Researcher: The target is the glucose-like IIB component of a Mannheimia PTS, a bacterial sugar uptake system. The site in question is a mostly helical surface, and the binder is a nanobody.

Target sequence: MFFTKHQVKQGGATHPLTKKENSMSNSLTDKALVVIAALGGKENIVDVYSCITRLRVEVKNTQIVEWDKIKSVGALGVVTSGSVIQSIFGSEAEHYRDEIKRILNI

Starting nanobody: QVQLVESGGGLVQAGGSLRLSCAASGNISDRVWMGWYRQTPGSQRELVATILNFRSSSAGNTNYVDSVKGRFTISGDNAKNTVYLQMSSLKPEDTAVYYCNLGTFDIETVEIYSYWGQGTQVTVSS

The predicted pose of the binder on its target:
Amino acid sequence: MFFTKHQVKQGGATHPLTKKENSMSNSLTDKALVVIAALGGKENIVDVYSCITRLRVEVKNTQIVEWDKIKSVGALGVVTSGSVIQSIFGSEAEHYRDEIKRILNI
Amino acid sequence: QVQLVESGGGLVQAGGSLRLSCAASGNISDRVWMGWYRQTPGSQRELVATILNFRSSSAGNTNYVDSVKGRFTISGDNAKNTVYLQMSSLKPEDTAVYYCNLGTFDIETVEIYSYWGQGTQVTVSS
């Protein structure tokens, strides 16, 4: 399956009543953008998944990954297994997976 | 299209203080992150401090590497499109070229752009 680089605009959808500031959602989006950048950007990301405590991202080139940058947004640690970067986010791991997939439209 | 200009480096004695500035110009999106990195000859660049969305008033969006916690403070000034690194209790091991990095996100293309300044030298003498 091939995704275009063009993304759908972020838009108020079905419920204007939820437009009130969602600090958790905004903070997660910002942190997820940093994680994507630290992983080398969309071009370097092959697959995004998670387990209970770890965000797992398969990348093309592990040498360009900025481990300290991932830790700077709250990962307790970063572990590499082959081409898979595992970022320990605890209970937030699934939220990072979903947000990264949403941002990258995958 | 974004330009970053660092300033405020120089020579200072151990225990002293310096304030670095990184002024951003050009078209900057609403979603930015900025960071200070440092580099000594023969080593890779090291992240020092980050501030997320300094153009918003979210106070919880700063982070530091352990070696500078309690000594360095990153902050932003929206009116000047400028990010600062206040460095206190400086040590000889803080000697490095300090670089400002700005990252931004293009909502339409889902692309991340990263911009670097040219760096400012900080030298801490014992």

Modeller: Structures and outcomes here are computed rather than measured, with every effect resting on how a prediction model rates the interface. Numbering is sequential along each chain, not by an antibody scheme. The starting design, which has no reliable pose on the target, is our first baseline, meaning the best design so far.

Researcher: What does F105S, in CDR3, do to the interaction?

Modeller: It is predicted to loosen it, so Phe105 stays. A large aromatic side chain becomes a small polar one, which may remove useful hydrophobic surface, but neither design is placed well enough to show contacts.

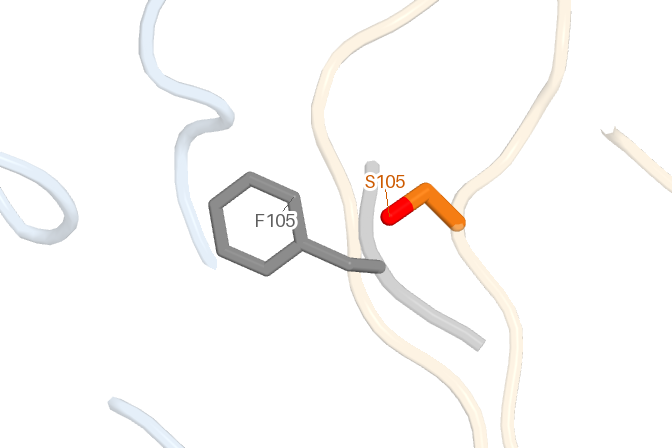
F105S, with the old side chain gray and the new one orange; target residues, blue in close-ups, are too distant to appear here. These views use one predicted model apiece and draw its polar contacts as dashes; a bond that most other predictions lack is treated as absent in the text.

Researcher: Is W33D, in CDR1, likely to hurt?

Modeller: Yes, the prediction is worse, and Trp33 is kept. Aspartate puts a short, charged group in place of a broad ring. With both poses uncertain, no particular contact can be blamed.

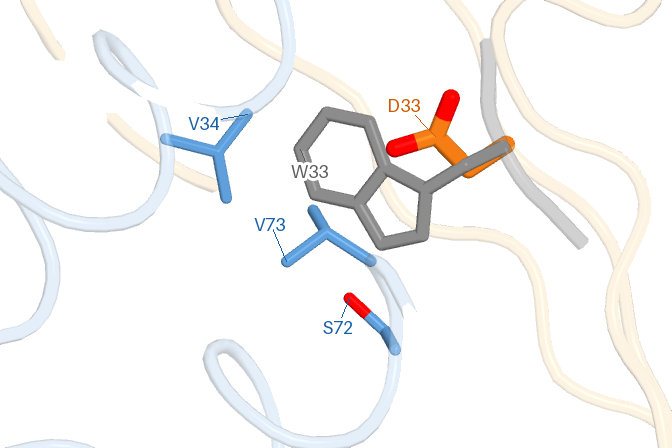
W33D, with target Val34, Ser72 and Val73.

Researcher: True or false: T109L, in CDR3, would boost affinity.

Modeller: True, predicted affinity goes up, and this becomes the baseline. The nanobody now has a credible pose. Leucine is more hydrophobic than threonine, yet it makes no consistent contact with the target, so its contacts don't explain the gain.

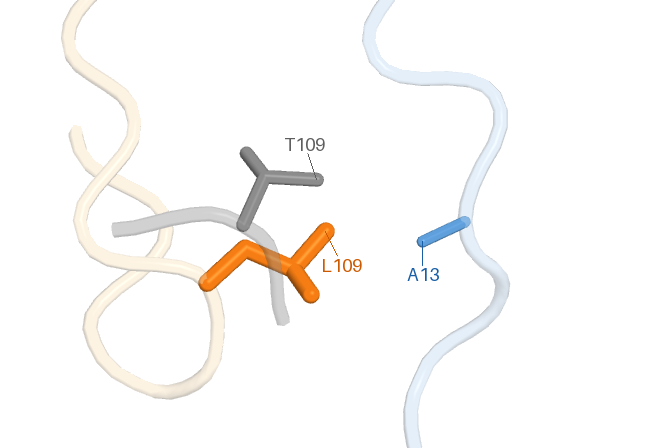
T109L, with target Ala13.

Researcher: Say what S114D, further along CDR3, does in the next round.

Modeller: It loosens the modelled interaction and is dropped. Serine has no stable partner. Aspartate rests against target Thr4 and hydrogen-bonds to target His6, but also lies near the target's negative Glu66. The pose moves, and binder Thr50 leaves target Ser72. Repulsion and lost packing may outweigh the new bond.

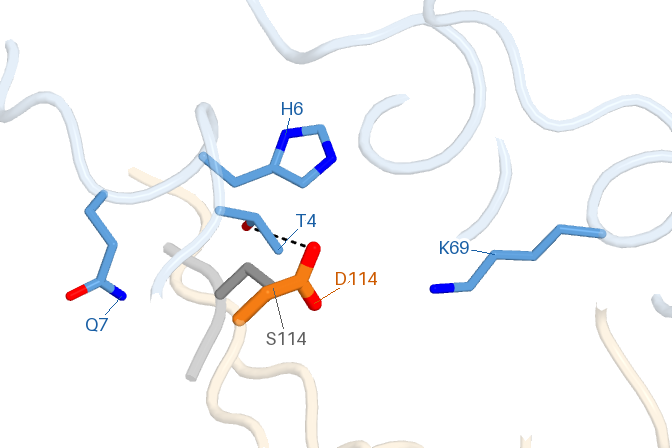
S114D, with target Thr4, His6, Gln7 and Lys69.

Researcher: Would Y113G, next door, harm the interaction?

Modeller: Yes, it is expected to, so Tyr113 remains. Its ring lies against target Lys9, whereas the glycine variant has no dependable pose. Glycine removes that packing surface and makes the backbone more flexible, and either could matter.

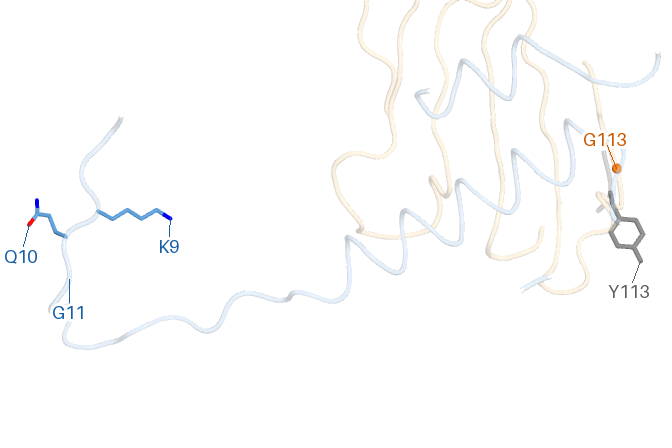
Y113G, with target Lys9, Gln10 and Gly11.

Researcher: True or false: E108L, also in CDR3, would raise affinity.

Modeller: False; computed affinity stays about level, and the baseline stands. Glutamate only grazes target Lys19, and leucine finds no lasting contact in a shifted pose. Neither appears to contribute much.

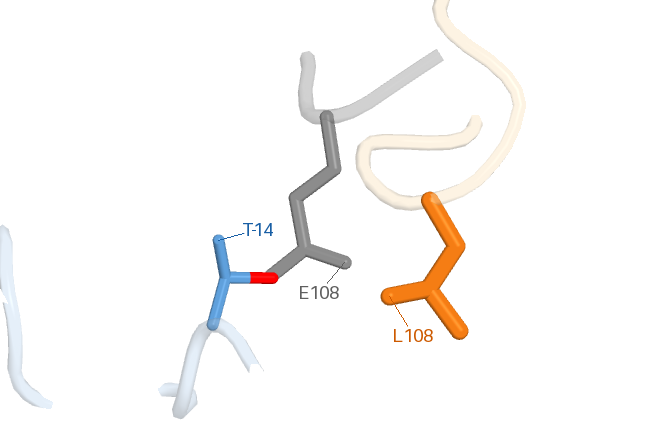
E108L, with target Thr14.

Researcher: What does L52Y/N53R/N101Y, spanning CDR2 and CDR3, do?

Modeller: It greatly loosens the predicted interaction, and none of it is kept. In the baseline, binder Leu52 sits against target Asp30 and Lys31, binder Asn53 packs and hydrogen-bonds with that same aspartate, and binder Asn101 brushes target Lys69. The variant cannot be placed with confidence. Arginine might seem suited to an aspartate, but all three replacements are larger and may crowd the interface. Their separate effects are unknown.

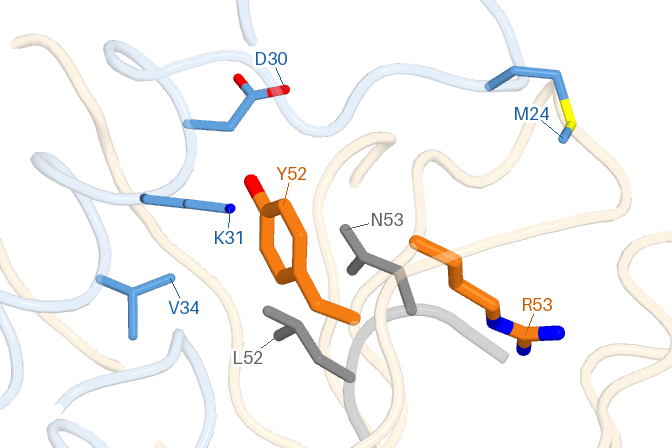
L52Y and N53R, with target Met24, Asp30, Lys31 and Val34.

Researcher: S57P/L109T/E111K puts proline in CDR2, restores the binder's Thr109 and reverses a CDR3 charge. Is that likely to hurt?

Modeller: No, it is predicted to help, and all three changes enter the baseline. Binder Glu111 gives up a salt bridge to target Lys9, and the lysine replacing it has no regular partner. Positions 57 and 109 have none before or after.

The nanobody shifts, bringing its Arg31 onto target Leu33 and its Val110 onto target Leu104, while its Thr50 leaves target Ser72 and its Leu52 eases off target Lys31. The new packing against leucines may account for the gain, but no single change can take the credit.

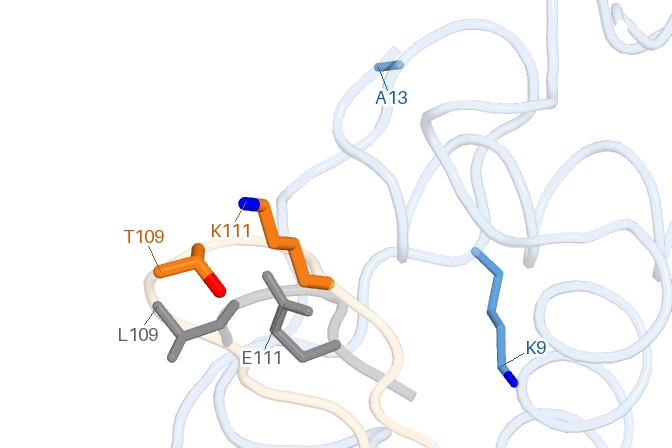
E111K and L109T, with target Lys9 and Ala13.

Researcher: True or false: F105M/I107Q/I112F, all in CDR3, would boost affinity.

Modeller: False; modelled affinity goes down, so the baseline is unchanged. Methionine keeps Phe105's contacts with target Leu33 and Ile103 but loses Leu17. Glutamine keeps Ile107's contact with target Leu17 but loses Thr18 and Lys19. Phenylalanine at 112 adds target Leu33 and Gly41 to the Ile36 and Ala37 that isoleucine already covers. As the pose adjusts, binder Asn101 also gains a hydrogen bond to target Lys69. The losses may outweigh these additions, though this round cannot separate them.

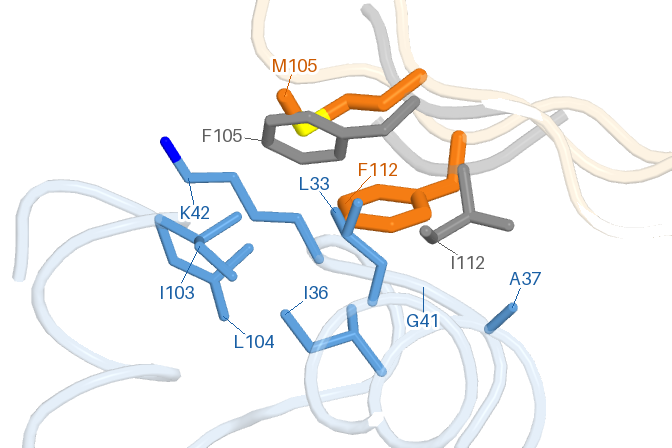
I112F and F105M, with target residues including Leu33, Ile36, Ala37, Gly41 and Ile103.

Researcher: Say what T50P/L52P/V110F does to the interaction.

Modeller: It loosens it sharply in the prediction and is discarded. In baseline CDR2, Thr50 lightly touches target Ser72, and Leu52 skims target Asp30, Lys31 and Val34. In CDR3, Val110 lies against target Lys42 and Leu104. Afterwards there is no trustworthy pose. Prolines restrict the backbone and lack its hydrogen-bond donor, so they could distort CDR2, but the bulkier phenylalanine could also be responsible.

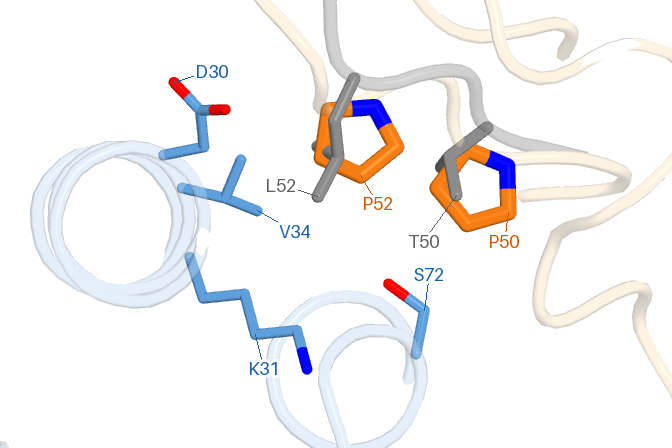
L52P and T50P, with target Asp30, Lys31, Val34 and Ser72.

Researcher: Is K111G, in CDR3, likely to do harm?

Modeller: Yes, binding is expected to weaken, and Lys111 stays. Neither residue holds a target contact, but the pose changes. Binder Trp33 moves from target Leu33 to Lys69, binder Leu52 settles on target Lys31, and binder Val110 loses target Leu104. The cost looks indirect, perhaps arising from a more flexible loop.

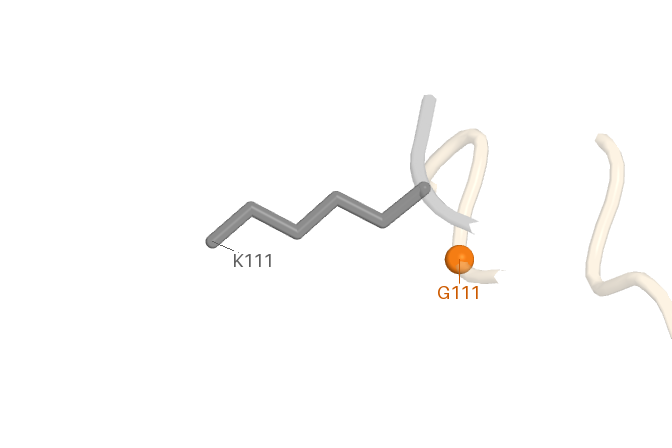
K111G, with no target residue near enough to draw.

Researcher: True or false: S114D would raise affinity on the present baseline.

Modeller: False; predicted affinity falls again, so Ser114 is retained. Serine still lacks a steady partner, and aspartate only just reaches target Lys69 in an altered pose. Repulsion from target Glu66 isn't evident this time, so it cannot readily explain both rounds.

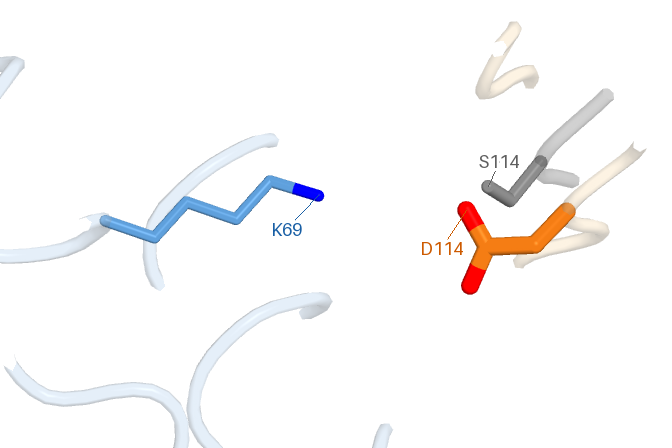
S114D, with target Lys69.

Researcher: What does N53Y, in CDR2, do by itself?

Modeller: It loosens the computed interaction a great deal, and Asn53 stays. In this baseline the asparagine makes only glancing contact with target Ser25 and Asp30, yet with tyrosine the pose becomes unreliable. The position may have little room, which would also fit the earlier set containing arginine there.

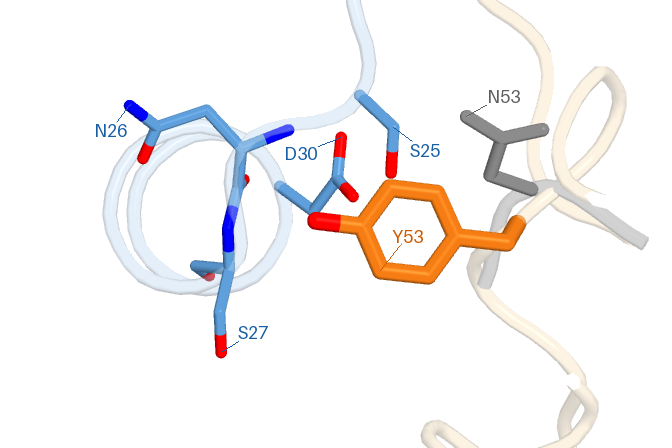
N53Y, with target Ser25, Asn26, Ser27 and Asp30.

Researcher: Would G103L, in CDR3, hurt the interaction?

Modeller: No, it is predicted to help, and it joins the baseline. Glycine has no persistent contact, while leucine packs against target Lys69. Lysine carries a long hydrocarbon stretch below its charge, which plausibly suits a nonpolar neighbour.

The pose shifts too. Binder Trp33 now lies against target Lys69 and hydrogen-bonds to target Ser72, which binder Thr50 also rests on. In exchange, binder Arg31 and Trp33 leave target Leu33, and framework Tyr37 loses its hydrogen bond to target Glu66.

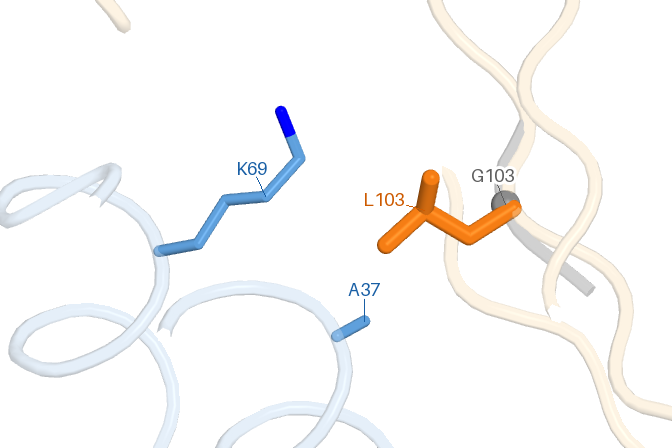
G103L, with target Ala37 and Lys69.

Researcher: True or false: D30G, in the binder's CDR1, would boost affinity.

Modeller: False; expected affinity stays roughly level, and the change is not adopted. Neither residue engages the target consistently. A shift lets binder Arg31 pack against target Thr29, Asp30 and Leu33, without a clear benefit.

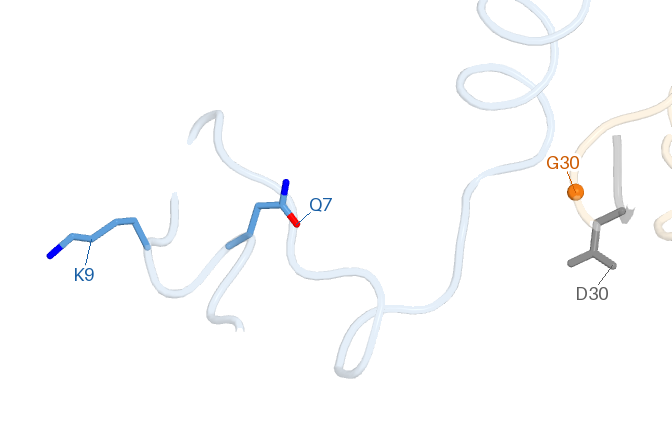
Binder D30G, with target Gln7 and Lys9.

Researcher: Say what K111T, in CDR3, does.

Modeller: Nothing notable; the modelled interaction holds, and so does the baseline. Lysine here brushes target Phe3, while threonine sits against target Lys9 as the pose moves. A positive charge therefore seems unnecessary at this position.

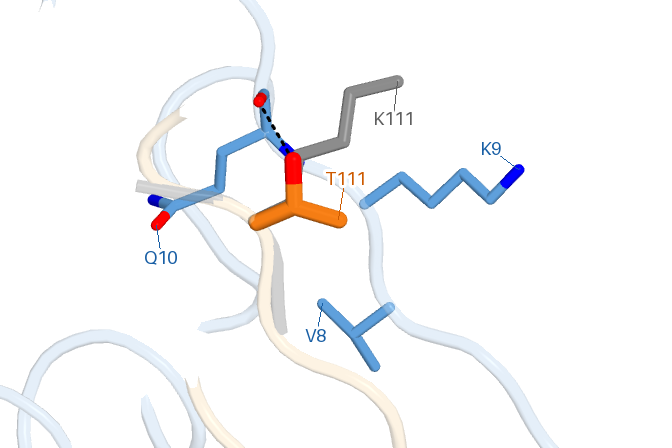
K111T, with target Val8, Lys9 and Gln10.

Researcher: Which design is best overall?

Modeller: The one carrying S57P/G103L/E111K relative to the start. It is predicted to be far better than the starting nanobody, with moderate confidence in its interface.

Final sequence: QVQLVESGGGLVQAGGSLRLSCAASGNISDRVWMGWYRQTPGSQRELVATILNFRSPSAGNTNYVDSVKGRFTISGDNAKNTVYLQMSSLKPEDTAVYYCNLLTFDIETVKIYSYWGQGTQVTVSS

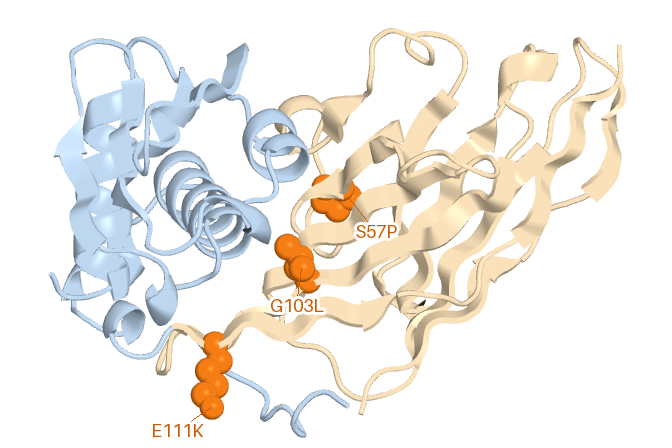
The whole final complex, with the target pale blue, the binder pale orange and the side chains that differ from the start as orange spheres.

Researcher: What does this target want from a binder?

Modeller: The predictions favor hydrophobic packing on its helices, bordered by polar contacts. Around target Lys69, that means an aliphatic side chain like binder Leu103 and an aromatic one like Trp33, which also bonds to target Ser72. Nonpolar CDR3 residues cover more of the helices: Phe105 on target Leu33 and Val34, Val110 on target Ile103, and Ile112 on target Ile36 and Ala37. The aromatic binder Tyr113 meets target Phe3.

Target Asp30 takes a salt bridge from binder Arg31, a hydrogen bond from the compact Asn53 and packing from Leu52. Binder Tyr37 hydrogen-bonds to target Asp68 and Lys69, and binder Asn101 to the same lysine. Several of these roles rest on the modelled pose, with no individual change testing them.

In the binder, the predictions disfavor trading the rings at 33, 105 or 113 for small residues, and placing tyrosine at 53, glycine at 111 or aspartate at 114. Other bulky residues or prolines at 50, 52 and 53 also look risky, although that evidence comes only from combined changes.